The target is a response regulator receiver domain-containing protein from Tranquillimonas rosea.

Target sequence: MTDLIQKTVLIVEDDVLISLDLTQIAEGAGCRVMGPYTSAAKAYEALNGSSPDMALVDFDLGDHTSADLLGTLLDRAVPVTILSGHPREELPAPLRGLDIMQKPVVQRDLERRLADDEAE

Starting minibinder: QHIDRPRILRQRPTPVVFDGKRYEIIRYDLIDADTGELWDAVGIWELHPNGARTLVAKWIVLVN

Computed backbone of the complex, before any changes:
């Protein structure tokens, strides 16, 4: 007897085609996508107007706005999954405790991650 | 030039099997949702048995 609630997922990924692939997976899983944004700066600005229910953020965004973006999401208690081309052990120590998904993303694993708060 | 807010207007996948590996060549018509600029793109994706997809090559050009 549970109402279905469409989650809004923020997607931040600097590769245009990878960002669109992630978007298609999230939309196919029933999510609404905030973005995708190919820069941390654009995603950070978008947070001024609304908050997502969760976020997929590429580790390799390549600019210093990434720290501001991540910090804001964590301050708002938005669940964040870091997308990384590197194993957890190679990430800076403060990031190793976060939810990390290694690239290339397996569609079924992402779909399961997007659905997880039904089990909460 | 880059696309800050990409959206797919149309995509045309073509499956390819080469040297025992599975690929899709996808042709995209893209728009930047903020600027309205139109872009053509091609991506070559390797399809892995576990359901992952690796982007192995891409070309993206502004239309005009």
């Amino acid at each position: 007897m549970t109402d279905l609630i469409q989650k809004t997922v923020l997607i931040v990924e600097d590769d245009v085609l990878i960002s669109l692939d992630l978007t298609q997976i999230a939309e196919g899983a029933g999510c609404r996508v905030m973005g995708p944004y190919t820069s941390a700066a654009k995603a950070y600005e978008a947070l001024n107007g609304s908050s997502p229910d969760m976020a997929l953020v590429d580790f390799d965004l390549g600019d210093h706005t990434s720290a501001d973006l991540l910090g804001t999401l964590l301050d708002r208690a938005v669940p964040v999954t870091i997308l990384s081309g590197h194993p957890r052990e190679e990430l800076p120590a403060p990031l190793r405790g976060l939810d990390i998904m290694q690239k290339p993303v397996v569609q079924r694993d992402l779909e399961r991650r997007l659905a997880d708060d039904e089990a909460e | 030039q880059h696309i800050d807010r990409p959206r797919i207007l149309r995509q045309r996948p073509t499956p390819v099997v080469f040297d025992g590996k599975r690929y899709e060549i996808i042709r995209y018509d893209l728009i930047d949702a903020d600027t309205g600029e139109l872009w053509d793109a091609v991506g070559i994706w390797e399809l892995h048995p576990n359901g992952a997809r690796t982007l192995v090559a891409k070309w993206i050009v502004l239309v005009n």

Every structure and outcome here reflects a computational prediction of the interface, not a laboratory measurement.

## Trial 1: Arg53

What does R53M do in the binder's fourth strand?

Result: The predicted effect is strongly negative. Arg53 forms a salt bridge with the target's Asp21, which neutral methionine cannot do. The variant has no reliable placement on the target, suggesting that this charge pair is an anchor.

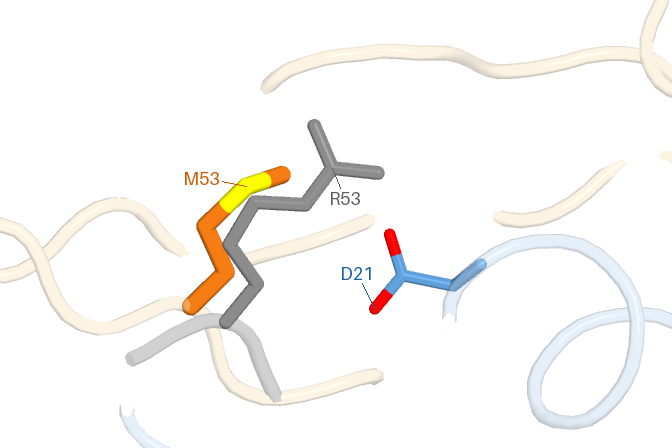
R53M is overlaid on the earlier pose near target Asp21, with the old side chain gray, the new one orange and the target blue. Dashes in these pictures mark polar contacts in a single prediction; only those that persist from model to model count as bonds in the text.

## Trial 2: Ile3

Does I3V, in the binder's opening loop, matter?

Result: The score is essentially level, so Ile3 stays. Valine still touches the target's Val16 and keeps the backbone hydrogen bond to its Thr38, so isoleucine's extra carbon appears dispensable.

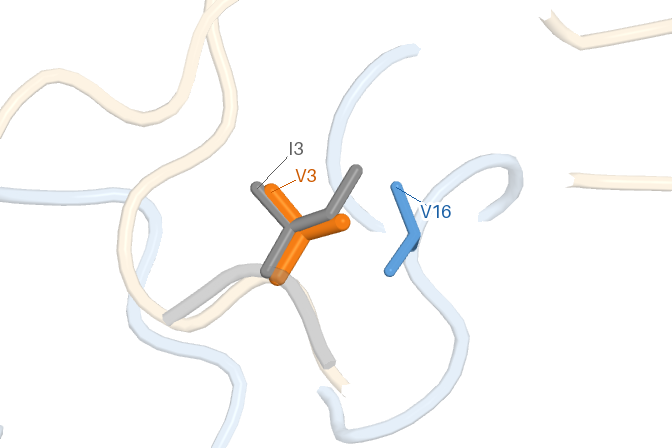
I3V is shown beside target Val16.

## Trial 3: Gly43

How does G43S fare in the third strand?

Result: The predicted effect is neutral, and glycine is retained. Both residues only graze the target's Leu17. Binder Lys58 and Ile60 gain contact with that leucine while Leu55 loses it, apparently an even trade.

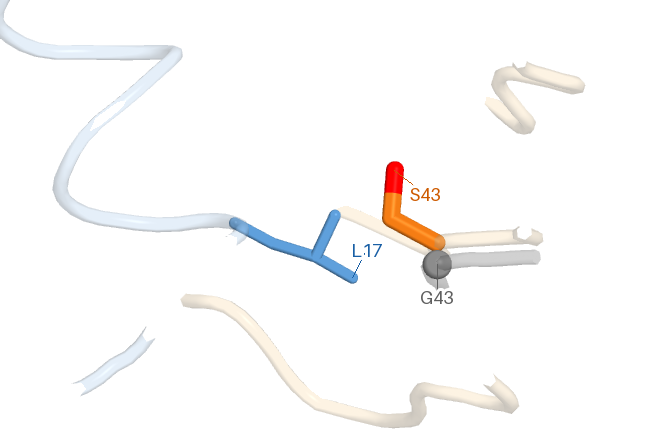
G43S appears with target Leu17.

## Trial 4: Asp4

What follows from D4L in the opening loop?

Result: The variant is far inferior by the score. Asp4 shares a backbone-to-backbone hydrogen bond with target Thr38 and rests against target Lys42. With leucine, no dependable binding mode emerges, perhaps because a greasy side chain suits this polar spot poorly.

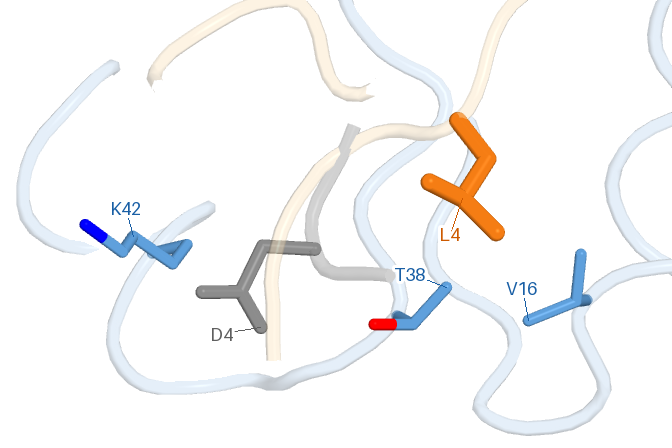
D4L is overlaid on the earlier pose with target Val16, Thr38 and Lys42.

## Trial 5: Arg53

What if R53E reverses a charge on the fourth strand?

Result: The predicted effect is sharply negative. The salt bridge to target Asp21 is no longer possible, and the binder's placement becomes uncertain. Glutamate may repel Asp21, though R53M suggests that losing arginine is damaging enough.

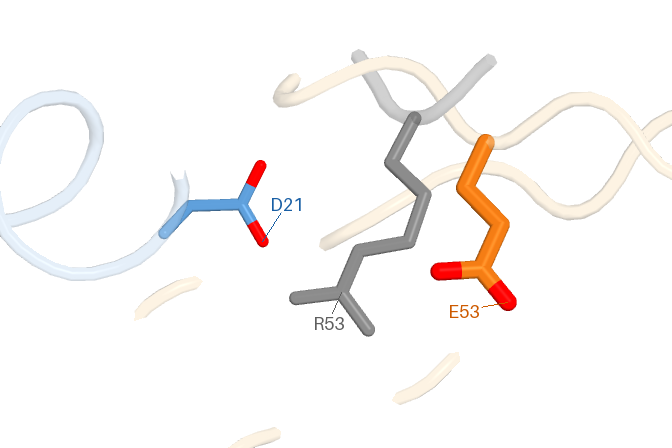
R53E is superimposed on the earlier pose beside target Asp21.

## Trial 6: Pro6

How does the first strand respond to P6F?

Result: By the score, it is far inferior to the current lead. Pro6 nestles among the target's Val16, Leu20, Pro36 and Thr38, whereas phenylalanine reaches only Val16 and Leu20. The neighboring binder loop also loses contacts, including Asp4's backbone bond to target Thr38, as if the ring pries it away.

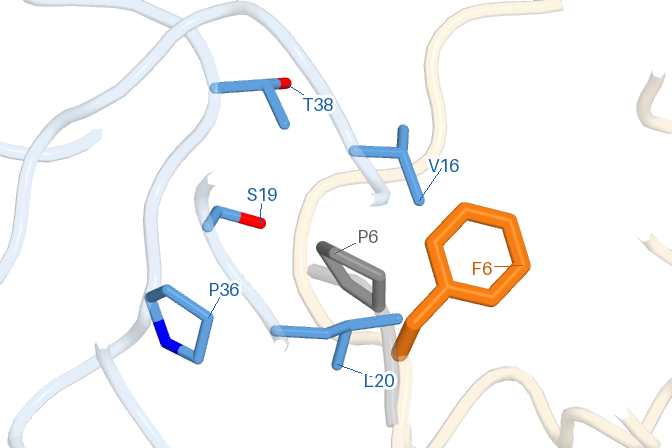
P6F is drawn among target Val16, Ser19, Leu20, Pro36 and Thr38.

## Trial 7: Pro6

What does P6Y do at the same site?

Result: Its predicted effect is strongly negative. Of proline's target partners, tyrosine keeps only Val16. The binder loop's hydrogen bonds survive this time, so poor local fit may be enough to explain the decline.

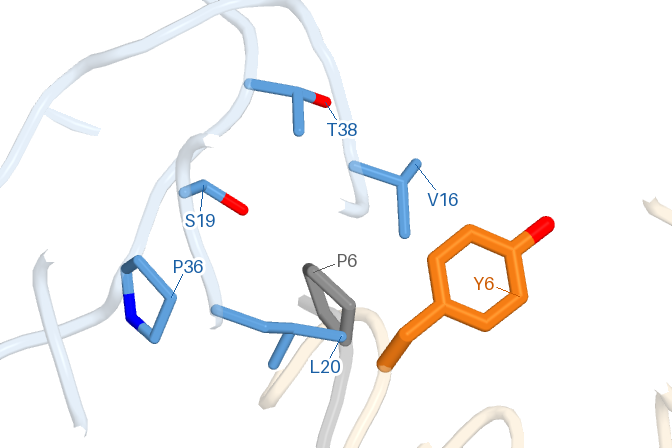
P6Y is shown with target Val16, Ser19, Leu20, Pro36 and Thr38.

## Trial 8: Lys58

How does K58N, on the fourth strand, compare?

Result: It is inferior by the score, by a wide margin. Lys58 forms a salt bridge with target Asp15, and the shorter, uncharged asparagine leaves the complex without a trustworthy arrangement. This charge pair looks like another anchor.

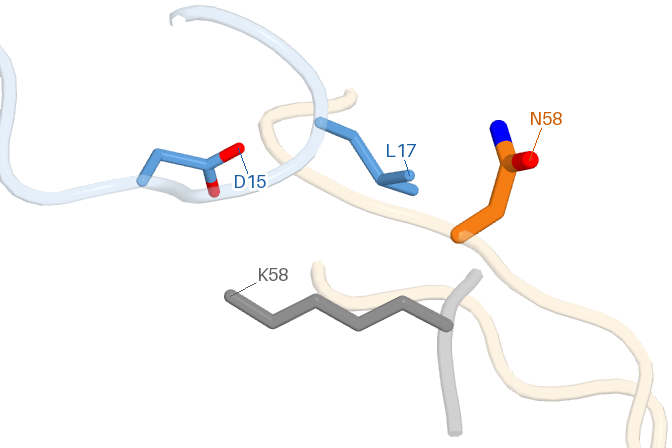
K58N appears near target Asp15 and Leu17.

## Trial 9: Asp4

What happens with D4M in the opening loop?

Result: The predicted effect is large and negative. Methionine meets target Val16 in place of Thr38 and Lys42, and the binder shifts, with its Ile3 and Arg5 losing their contacts. A hydrophobic residue here may draw the loop out of position.

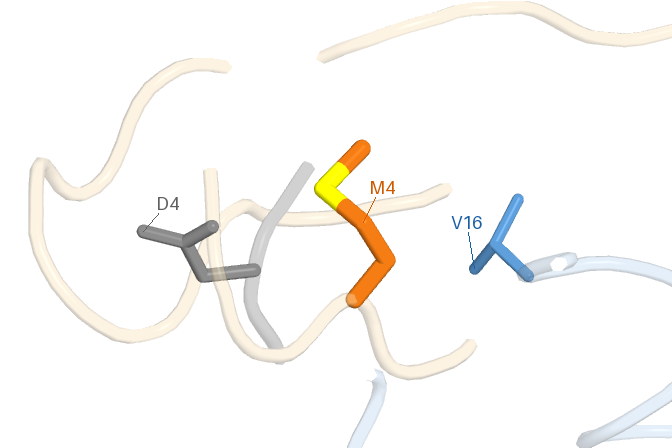
D4M is shown by target Val16, with the old binder overlaid on the new pose.

## Trial 10: Pro6

What comes of P6E in the first strand?

Result: The score rates it far inferior. The prediction cannot settle on a docking position, plausibly because glutamate brings charge into the largely nonpolar niche by target Val16, Leu20 and Pro36.

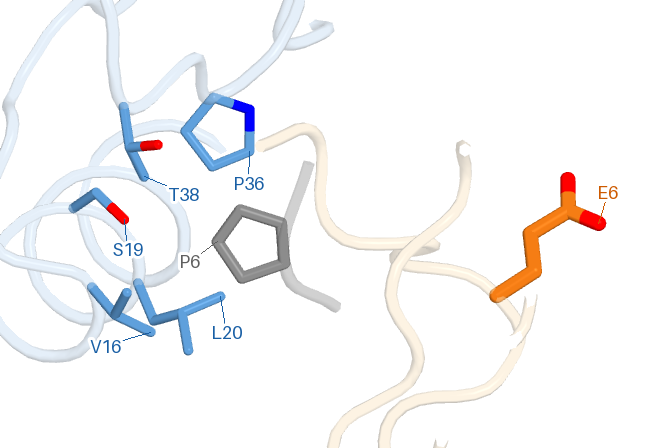
P6E is overlaid on the earlier pose among target Val16, Ser19, Leu20, Pro36 and Thr38.

## Trial 11: Pro6

How does the aliphatic edit P6L fare?

Result: The predicted effect is heavily negative, so the starting design remains the current lead. Leucine touches only target Val16, and binder Ile3 and Asp4 lose their backbone bonds to target Thr38. Hydrophobicity alone seems no substitute for proline's compact, rigid ring.

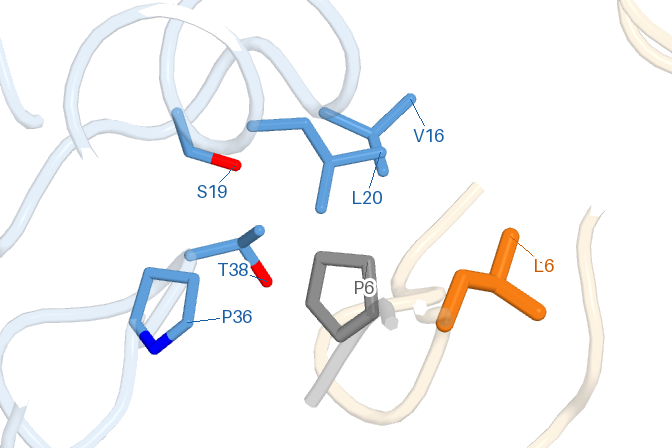
P6L is drawn with target Val16, Ser19, Leu20, Pro36 and Thr38.

## Trial 12: Asp4

What does D4H do in the opening loop?

Result: It is superior by the score and becomes the current lead. Histidine keeps the backbone pairing with target Thr38 and the contact with target Lys42, and adds a further backbone hydrogen bond to Thr38. Binder Arg5 now reaches target Gly35, and binder Lys58 settles against target Asp15. Unlike leucine or methionine, a polar ring may help seat the loop.

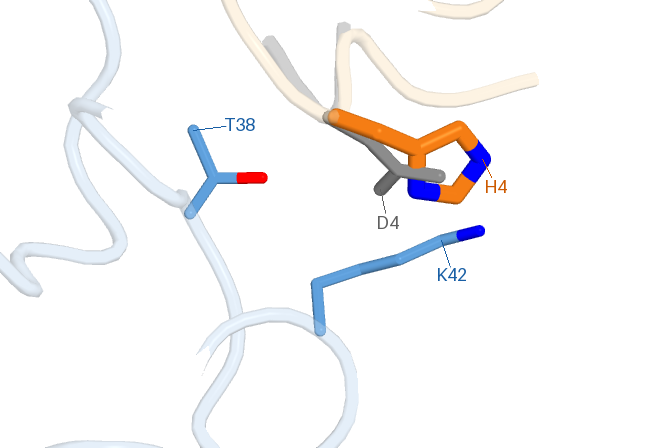
D4H appears beside target Thr38 and Lys42.

## Trial 13: Arg5

With His4 in place, what does the adjacent loop edit R5N change?

Result: The score is about the same, and Arg5 stays. Asparagine keeps contact with target Tyr37 but loses Gly35. Binder Arg7 hydrogen-bonds to that glycine's backbone and binder Asp34 forms a salt bridge with target Lys42, which may compensate.

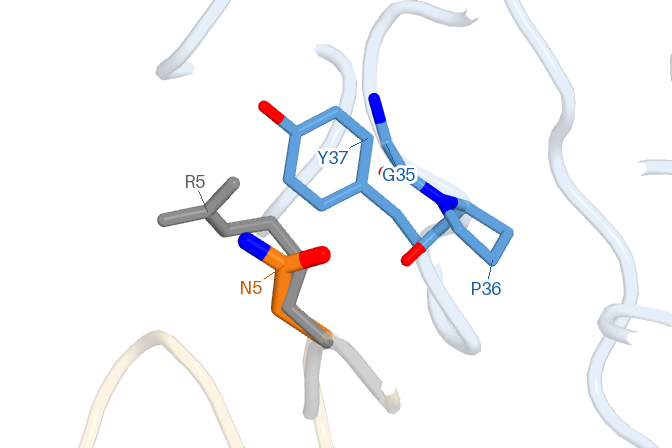
R5N is shown with target Gly35, Pro36 and Tyr37.

## Trial 14: Tyr28

How does the second strand take Y28W?

Result: The predicted effect is strongly negative. Either ring lies against target Leu17. New polar links form to target Thr38, Gln24 and Lys42, while binder Lys58 loses its close packing with target Asp15. These contacts do not explain so large a drop.

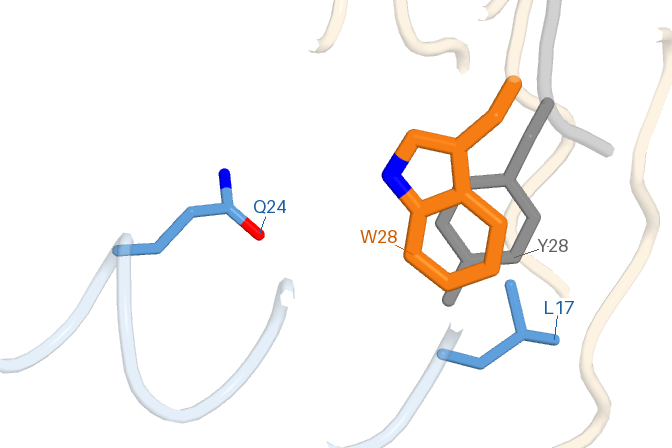
Y28W is drawn near target Leu17 and Gln24.

## Trial 15: Arg5

What about R5M in the opening loop?

Result: The predicted effect is neutral, leaving the current lead unchanged. Methionine holds target Tyr37 and gives up Gly35, while binder Asp34 again pairs with target Lys42. Position 5 does not seem to need a positive charge.

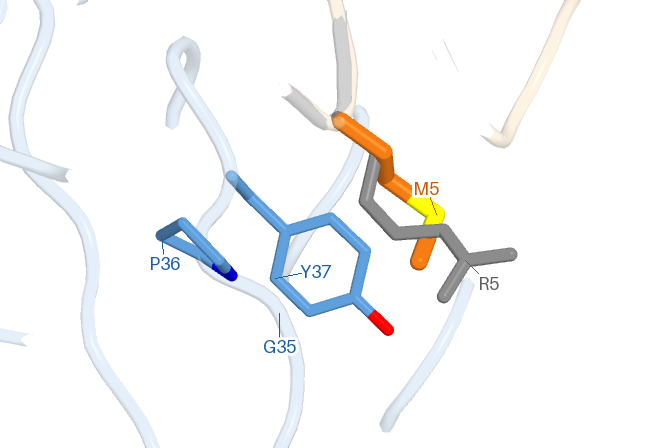
R5M appears with target Gly35, Pro36 and Tyr37.

## Trial 16: Phe18

What is the effect of F18R on the first strand?

Result: The variant is superior by the score, and the edit is kept. Neither phenylalanine nor arginine touches the target consistently, so the contacts offer no explanation.

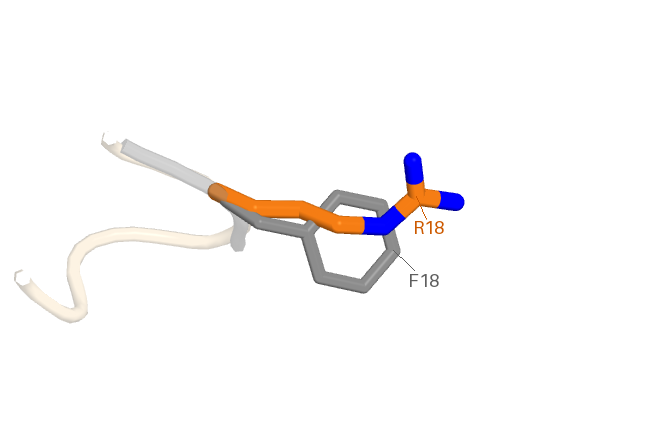
F18R is shown with no target residue near enough to draw.

## The overall best

The best design carries D4H + F18R. It is superior to the start by the score, and its interface is predicted with confidence.

Final sequence: QHIHRPRILRQRPTPVVRDGKRYEIIRYDLIDADTGELWDAVGIWELHPNGARTLVAKWIVLVN

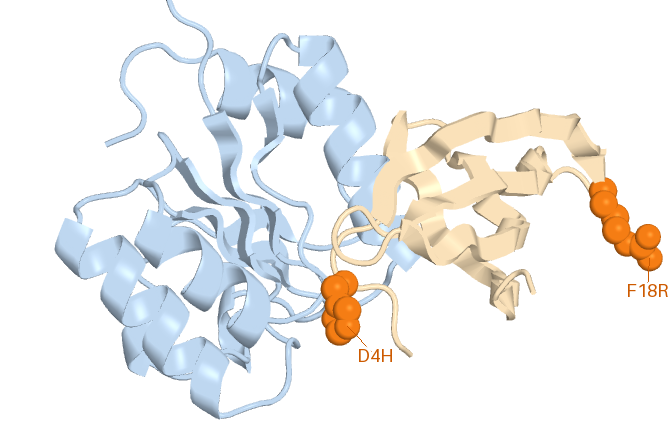
The final complex shows the target in pale blue and the binder in pale orange, with the D4H + F18R side chains as orange spheres.

## What does this target want from a binder?

The predictions favor a hydrophobic center supported by salt bridges. Binder Ile8, Tyr28, Leu30, Trp45, Leu55 and Ile60 cover the target's Val16, Leu17, Ile18 and Leu20, while binder Ala52 meets target Pro104 and Val106. Of these binder positions only 28 is tested, and there tyrosine is much preferred to the larger tryptophan. Binder positions 53 and 58 appear to need long, positive side chains facing target Asp21 and Asp15, respectively.

Near target Thr38, the predictions favor proline at binder position 6 and a polar residue at 4, histidine over aspartate, with the loop's backbone hydrogen bonds intact. Binder position 3 accepts isoleucine or valine, 5 accepts arginine, asparagine or methionine, and 43 accepts glycine or serine. Arginine is favored over phenylalanine at 18 for reasons that remain unclear.

For predicted binding, avoid replacing binder Pro6 with a larger or charged residue, placing leucine or methionine at position 4, or removing the positive charge at 53 or 58.